# Minibinder variants against a gammaproteobacterial HEPN domain-containing protein

The target is a HEPN domain-containing protein from Gammaproteobacteria.

Target sequence: MDSIEFLNFSKKIITLEPINEIDYRQVVSRSYYCAYHQVRIKADNLGIPVNAYKGGSHASLRQTLIELRPANRILKGIAFRLNNFHTLRVNADYKLDLVITEKTANESIQMCEKIINELNHA

Starting minibinder sequence: SLTRAQLTEELEDYVDIFEELGAEAKKLKEPSTAATAASSVLTVVGGHIEKTLNELASRGLVTEKSEKLKARYEKAKKAIEKLHKEQAKLAQ

Predicted starting complex, target first:
Amino acid sequence: MDSIEFLNFSKKIITLEPINEIDYRQVVSRSYYCAYHQVRIKADNLGIPVNAYKGGSHASLRQTLIELRPANRILKGIAFRLNNFHTLRVNADYKLDLVITEKTANESIQMCEKIINELNHA
Amino acid sequence: SLTRAQLTEELEDYVDIFEELGAEAKKLKEPSTAATAASSVLTVVGGHIEKTLNELASRGLVTEKSEKLKARYEKAKKAIEKLHKEQAKLAQ
């Protein structure tokens, strides 16, 4: 399975009629996982060992990119974008008392696309 | 330990990132879960900047370039603090 399929699914969900908050939450979640896997796969292709840090695979990936030597400003910036995006995903997946809006869902699609575009220049 | 040149390069990277993420956060003027997440990541990046500035200062490695980067950060940080105050007013 190609990880871009997560984003393709998000783009399909956002066009649903009727559409509900559960759908917006899935758009956020699926867009995050597209971005996560795209970054992980890029790191693998560059030979970057991403399992060196504690705290789980998401945090380890981000910390690896931030601490990378020689420094890669693009990958470092992407790590902080993923940190922000991971928070949005946690909100969408676990924080049932929060309201997740169409605006947040659309911003998640855009954030995923921005990360993919930046990866092409890493 | 990192050299003067390496620390200054890292400082520039973090300041560039803080300014970029800060500009994006300013588009989220109203309080929201997205605005809260953006504020959280800016705090993380700011922590890296402040740690790097402290190391430069404590080791006597400050240069004209690192002072200019510090000034850029302080300006960007003040703009974000103003944004947060405006968001807090709208939340009331």
């Amino acid at each position: 399975m190609d990880s871009i399929e997560f984003l393709n699914f998000s783009k399909k969900i956002i066009t649903l009629e009727p559409i509900n908050e559960i759908d917006y939450r899935q758009v956020v979640s699926r867009s995050y996982y597209c971005a996560y896997h795209q970054v992980r796969i890029k790191a693998d292709n560059l030979g970057i060992p991403v399992n060196a840090y504690k705290g789980g695979s998401h945090a380890s990936l981000r910390q690896t990119l931030i601490e990378l030597r020689p420094a890669n400003r693009i990958l470092k910036g992407i790590a902080f974008r993923l940190n922000n995006f991971h928070t949005l995903r946690v909100n969408a997946d676990y924080k049932l008392d929060l309201v997740i809006t169409e605006k947040t869902a659309n911003e998640s699609i855009q954030m995923c696309e921005k990360i993919i575009n930046e990866l092409n220049h890493a | 330990s990192l050299t003067r040149a390496q620390l200054t390069e890292e400082l520039e990277d973090y300041v560039d990132i803080f300014e970029e993420l800060g500009a994006e956060a300013k588009k989220l003027k109203e309080p929201s879960t997205a605005a809260t997440a953006a504020s959280s990541v800016l705090t993380v990046v700011g922590g890296h900047i402040e740690k790097t500035l402290n190391e430069l200062a404590s080791r006597g490695l400050v240069t004209e370039k690192s002072e200019k980067l510090k000034a850029r950060y302080e300006k960007a940080k003040k703009a974000i603090e103003k944004l947060h105050k405006e968001q807090a007013k709208l939340a009331q």

All structures and binding effects here are computed predictions that only experiments could confirm.

## Design 1: D16Q

Asp16, on the binder's first helix, forms a salt bridge with target Arg73. With D16Q, predicted binding suffers. Gln16 still touches Arg73 but cannot pair with its charge, and binder Glu20 loses its bridge to target Arg81. The acid seems useful here, and the starting sequence remains the working design.

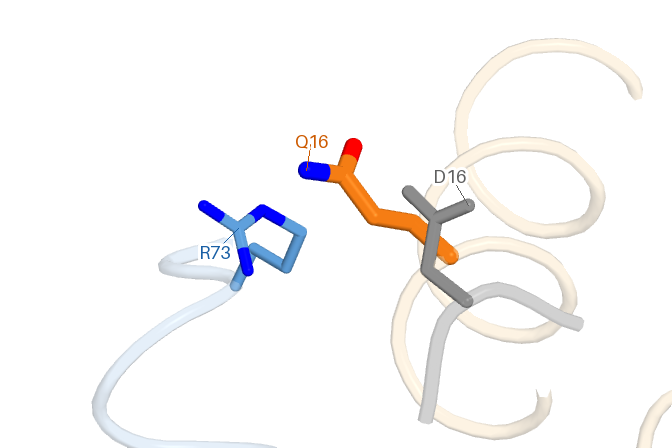
D16Q beside target Arg73, with the old side chain gray, the new one orange and target residues blue. These views use one predicted model apiece and draw its polar contacts as dashes; the description keeps to bonds found in a majority of the models.

## Design 2: E10G

Earlier in that helix, Glu10 pairs with Arg69 in a target loop. For E10G, computed binding is far lower. The variant cannot be placed reliably on the target, so there are no contacts to read. Glycine removes the charge and tends to destabilize helices, and either could contribute.

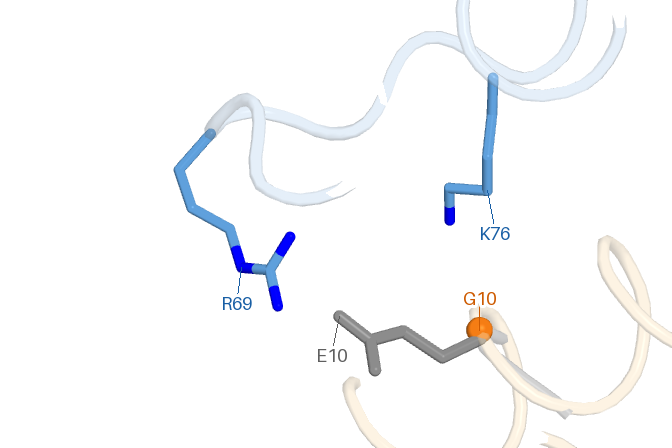
E10G laid onto the earlier design's pose, with target Arg69 and Lys76.

## Design 3: E30D

Glu30 lies in the loop between the binder's first two helices and makes no lasting target contact. Were the binder to take on E30D, the expected result would be better binding. Asp30 hydrogen-bonds to target Thr101 and Thr104 and rests against Lys103, while binder Leu28 and the Lys29 backbone engage target Glu107. The shorter side chain probably lets the loop settle onto the target, outweighing some contacts lost from the second helix. E30D enters the working design.

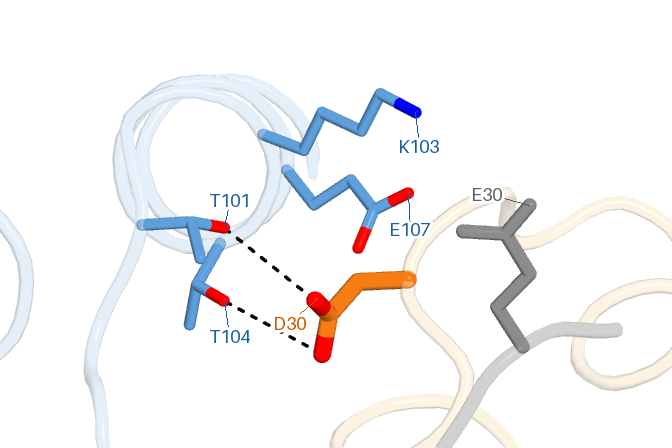
E30D with target Thr101, Lys103, Thr104 and Glu107, the old binder laid onto the new pose.

## Design 4: H48Q

His48, on the binder's second helix, leans against target Phe80. With H48Q in place, the binder is predicted to underperform the working design. Gln48 still reaches Phe80, so the contacts alone do not explain the drop, though a ring may suit that aromatic surface better than a flexible amide.

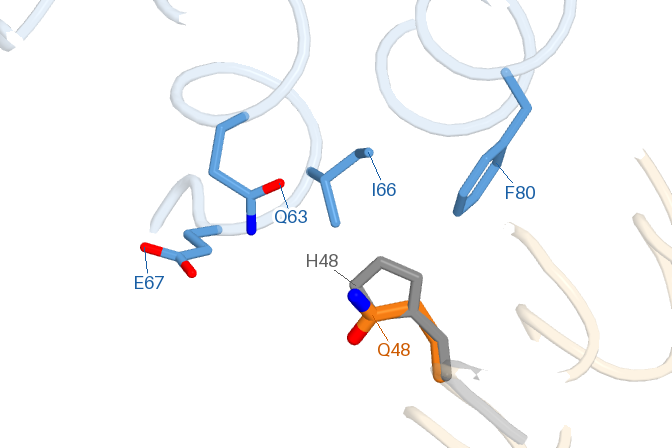
H48Q with target Gln63, Ile66, Glu67 and Phe80.

## Design 5: I17S

Ile17, on the binder's first helix, nestles against target Lys76, Gly77 and Phe80. The I17S variant is modelled to bind much worse. Ser17 keeps only Phe80, and binder Glu20 loses its bridge to target Arg73. A small polar residue likely leaves the space over Gly77 unfilled.

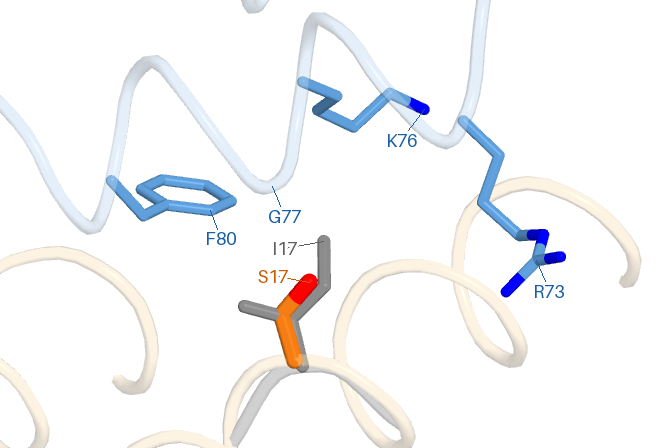
I17S with target Arg73, Lys76, Gly77 and Phe80.

## Design 6: E24F

Glu24, late in the binder's first helix, pairs with target Arg81. The calculations indicate that E24F strongly disfavors complex formation. The binder shifts, with Phe24 lying against target Asn84, Leu88, Glu107 and Met111, and salt bridges to target Arg69 and Arg73 break. The new packing apparently cannot repay the lost charge pairing.

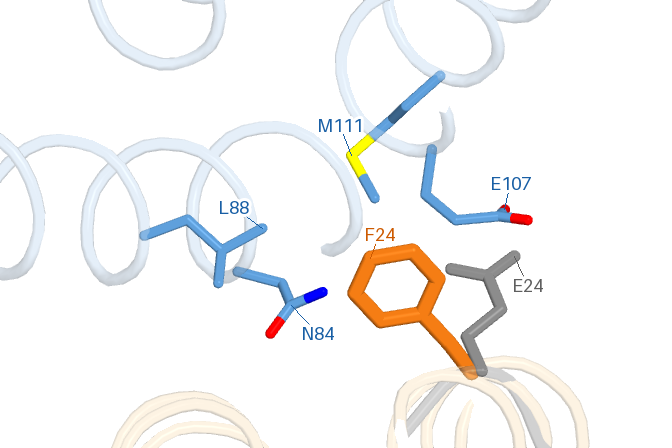
E24F with target Asn84, Leu88, Glu107 and Met111, the old binder laid onto the new pose.

## Design 7: T33K

Thr33, early in the binder's second helix, touches target Leu88 and Glu107. With T33K, predicted binding suffers badly. Lys33 forms a salt bridge with Glu107 and a hydrogen bond to target Thr104, but binder Leu28 and Lys29 let go of Glu107. The long side chain may be displacing the loop.

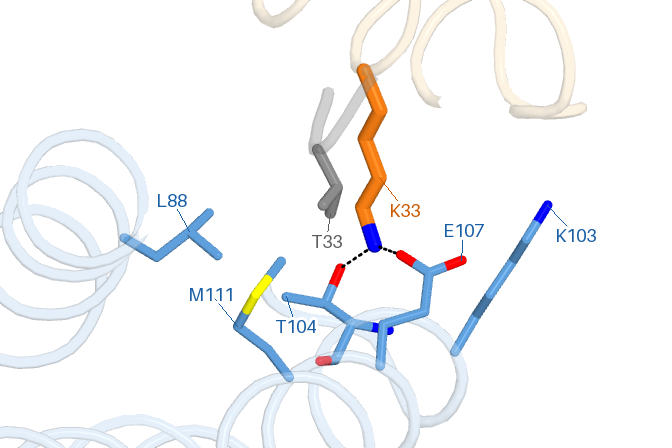
T33K with target Leu88, Lys103, Thr104, Glu107 and Met111.

## Design 8: D30N

In the binder's loop, Asp30 hydrogen-bonds to target Thr101 and Thr104 and contacts Lys103. For D30N, computed binding is lower. Asn30 keeps the Thr101 bond and has a backbone hydrogen bond with target Glu107, but loses Thr104 and Lys103. A carboxylate is probably the better partner for hydroxyls next to a lysine.

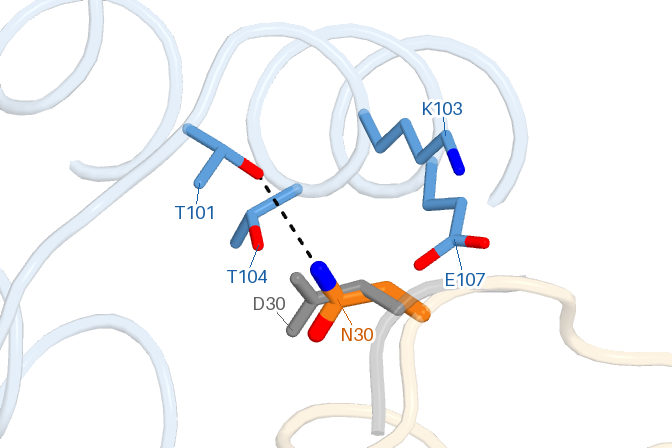
D30N with target Thr101, Lys103, Thr104 and Glu107.

## Design 9: A37E

Ala37, on the binder's second helix, only grazes target Asn84. Introducing A37E would be expected to bring a large loss of binding. Glu37 reaches target Thr87 and Leu88, but the binder's loop gives up hydrogen bonds to target Thr101 and Glu107. Accommodating more than a methyl group here may unseat the loop.

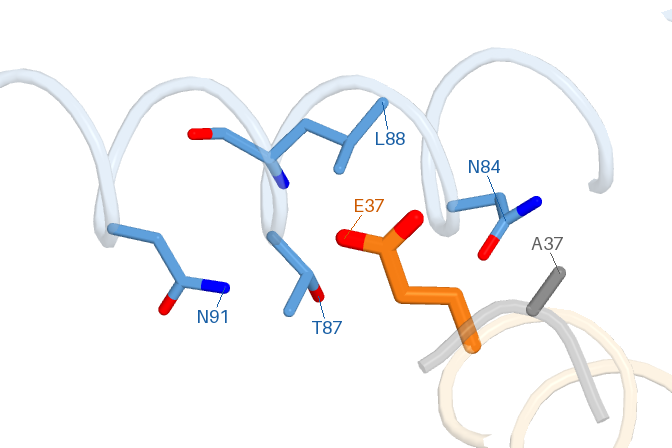
A37E with target Asn84, Thr87, Leu88 and Asn91.

## Design 10: T33A

Binder Thr33 sits against target Leu88 and Glu107. With T33A in place, the binder is predicted to fall short of the working design. Ala33 loses Leu88 and scarcely reaches Glu107. Together with the lysine result, this suggests a site that needs some bulk but little length.

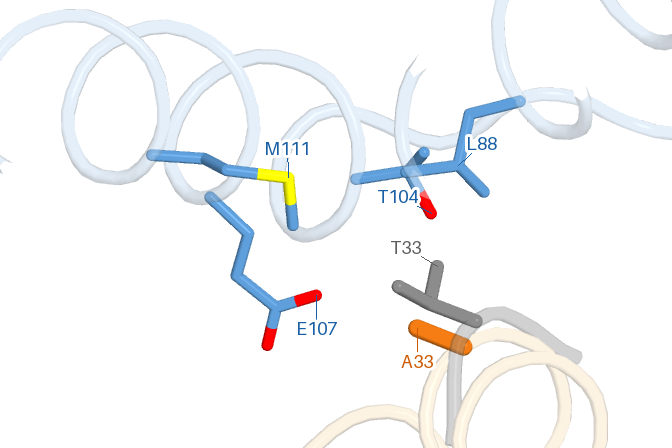
T33A with target Leu88, Thr104, Glu107 and Met111.

## Design 11: I17Y

Binder Ile17 covers target Lys76, Gly77 and Phe80. As for the I17Y variant, its modelled binding is far worse. Tyr17 keeps Gly77 and Phe80 and hydrogen-bonds to the backbone of target Arg73, but it leaves Lys76, and binder Glu20 no longer pairs with Arg73. Since serine also fares poorly, the site seems to prefer a medium aliphatic side chain.

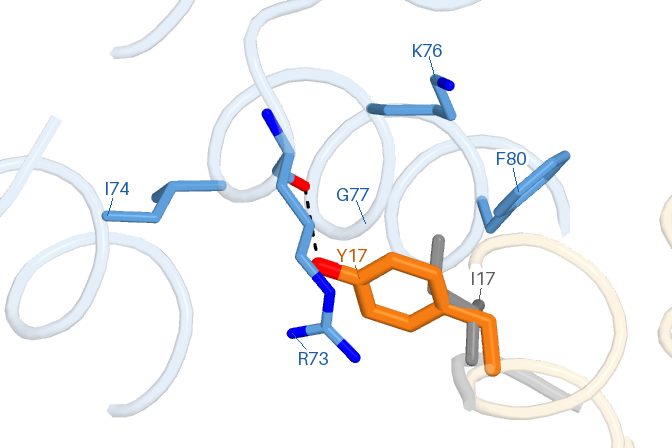
I17Y with target Arg73, Ile74, Lys76, Gly77 and Phe80.

## Design 12: V44Q

Val44, on the binder's second helix, contacts target Phe80 and Asn83. The calculations indicate that V44Q favors complex formation. Gln44 has the same neighbors, and small rearrangements around the binder's loop offer no clear explanation. An amide may simply suit the polar edge of the Phe80 patch. V44Q joins E30D in the working design.

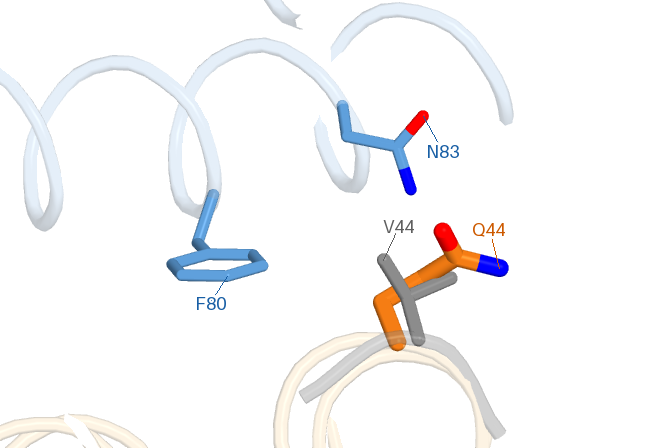
V44Q with target Phe80 and Asn83.

## Design 13: T33R

Binder Thr33 now both touches and hydrogen-bonds to target Glu107. With T33R, predicted binding suffers. Arg33 forms a salt bridge with Glu107, while binder Lys29 and Asp30 lose contacts with target Glu107, Lys103 and Thr104. As with lysine, the new charge pair appears to come at the loop's expense.

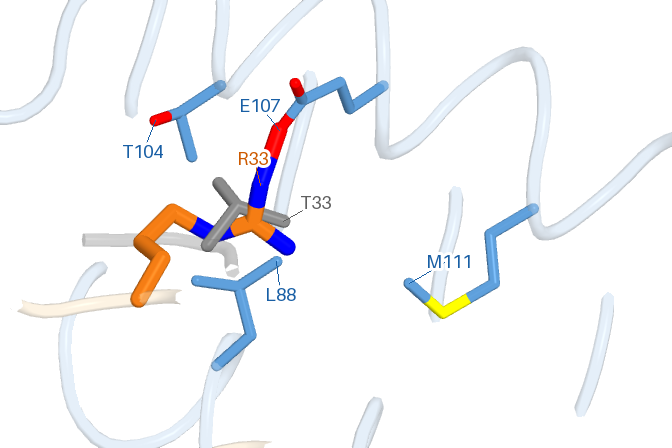
T33R with target Leu88, Thr104, Glu107 and Met111.

## Design 14: A37S

Binder Ala37 still just brushes target Asn84. For A37S, computed binding is much lower. Ser37 hydrogen-bonds to Asn84 and binder Val41 gains packing, but binder Asp30 loses contacts with target Lys103, Thr104 and Glu107. Like glutamate, serine seems to draw this helix into an arrangement that weakens the loop's hold.

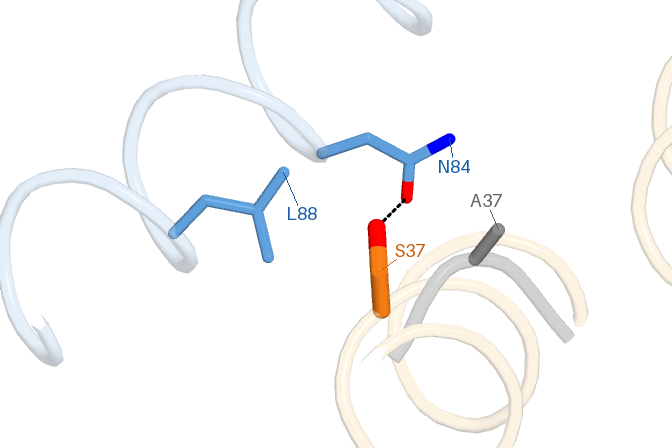
A37S with target Asn84 and Leu88.

## Design 15: A79S

Ala79, on the binder's third helix, has no persistent contact with the target. Were the binder to adopt A79S, essentially no change in binding would be expected. Ser79 does not engage the target either, which likely explains the indifference. The working design keeps alanine.

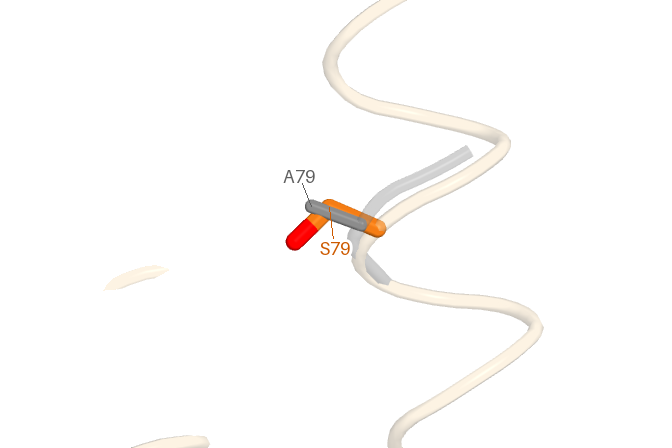
A79S, with no target residue near enough to draw.

## Design 16: L21F

Leu21, on the binder's first helix, lies against target Phe80 and Arg81. Carrying L21F, the binder is predicted to trail the working design. Phe21 keeps those neighbors and adds target Gly77, and binder Gln44 gains a hydrogen bond to target Asn83. These gains do not explain the decline; perhaps the rigid ring fits less comfortably.

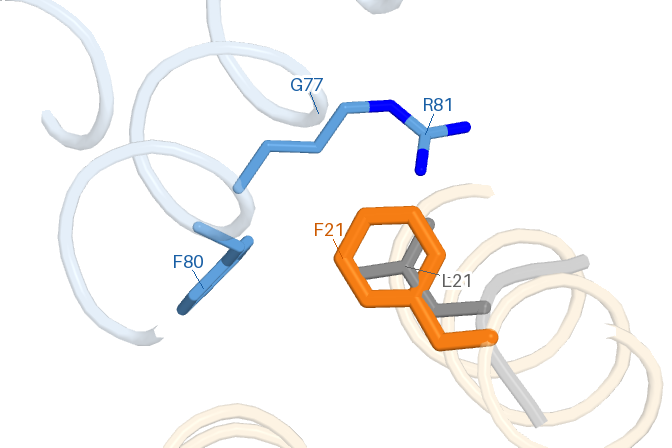
L21F with target Gly77, Phe80 and Arg81.

## Design 17: Y14K

Tyr14, on the binder's first helix, rests on target Lys76 and Phe80. The Y14K variant is modelled to bind far worse. The binder moves, Lys14 makes only glancing contact with target Tyr94, and binder Asp30 loses packing against target Lys103 and Thr104. Removing the ring and placing a positive charge near Lys76 probably both hurt.

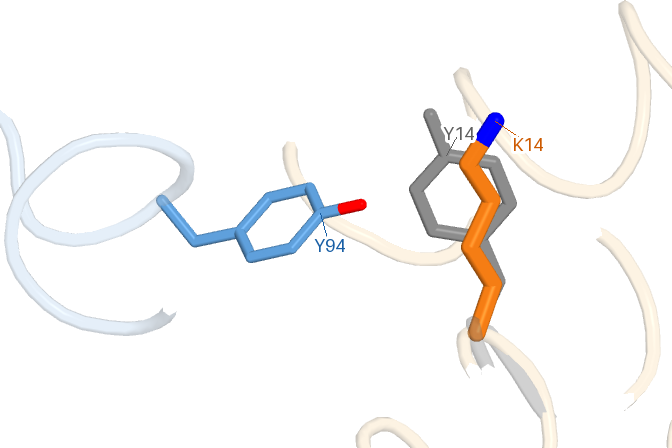
Y14K with target Tyr94, the old binder laid onto the new pose.

## Design 18: E10D

Binder Glu10 forms a salt bridge with target Arg69. By the calculations, E10D favors complex formation. Asp10 bridges to both Arg69 and target Lys76, and binder Glu9, Asp13 and Tyr14 gain contacts with target Ala71, Lys76 and Ile66, respectively. The shorter acid plausibly draws this end of the helix closer. E10D is added to the working design.

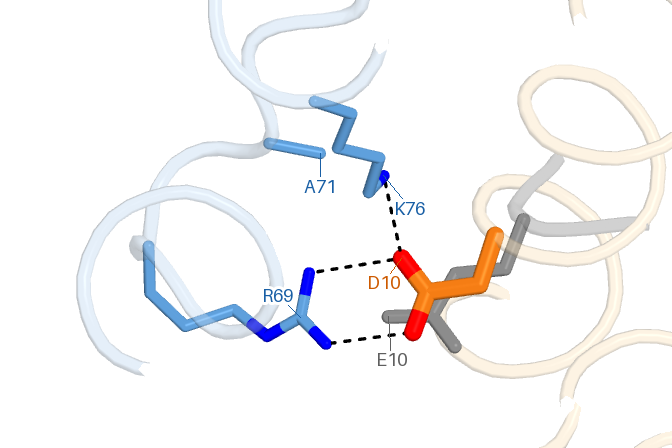
E10D with target Arg69, Ala71 and Lys76.

## Design 19: Q44N

Binder Gln44 contacts target Phe80 and Asn83 and now hydrogen-bonds to the latter. With Q44N, predicted binding is essentially unaffected. Asn44 makes the same interactions, suggesting that the amide matters more than its reach. The working design retains glutamine.

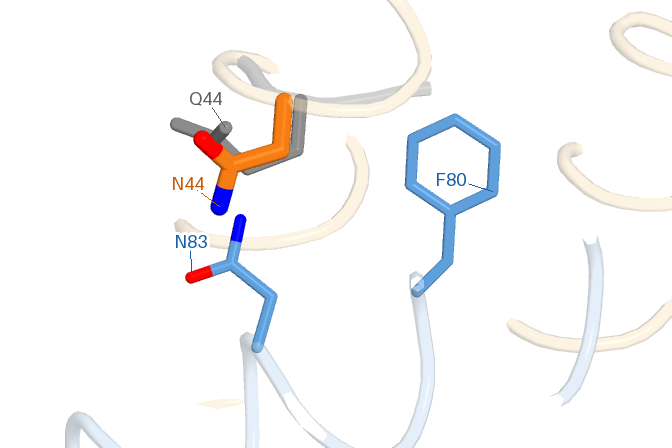
Q44N with target Phe80 and Asn83.

## The final design: E10D+E30D+V44Q

The best design of the series carries E10D+E30D+V44Q. It is predicted to bind far better than the start, and its interface is modelled with confidence.

Final sequence: SLTRAQLTEDLEDYVDIFEELGAEAKKLKDPSTAATAASSVLTQVGGHIEKTLNELASRGLVTEKSEKLKARYEKAKKAIEKLHKEQAKLAQ

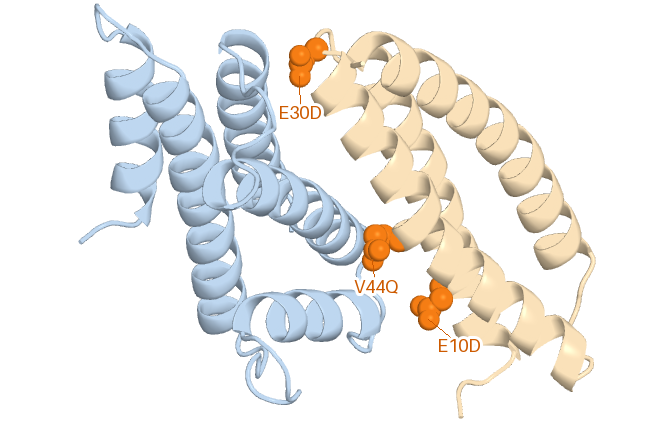
The whole final complex, with the target pale blue, the binder pale orange and the E10D+E30D+V44Q side chains as orange spheres.

## What this target wants from a binder

The predictions favor close packing around target Phe80, supplied by binder Tyr14, Ile17, Leu21, Val45 and His48. Among the residues tried, they prefer rings at binder positions 14 and 48 and medium aliphatic side chains at 17 and 21. At position 44, beside target Asn83, either amide serves.

Facing target Arg69, Arg73, Lys76 and Arg81, they favor an acidic first helix. Binder Asp10, Asp13, Glu20 and Glu24 make the final salt bridges. Asp16 is also preferred to glutamine, although its bridge is absent from the final model.

Near target Lys103, Thr104 and Glu107, they favor a closely seated binder loop, with a short acid at position 30, threonine at 33 and alanine at 37.

The models argue against removing the acids at binder positions 10, 16, 24 and 30, putting bulky rings at 17, 21 or 24, or placing long cations at 14 or 33. Here, a new salt bridge or hydrogen bond tends to lower predicted binding when it costs the loop its hold on the target.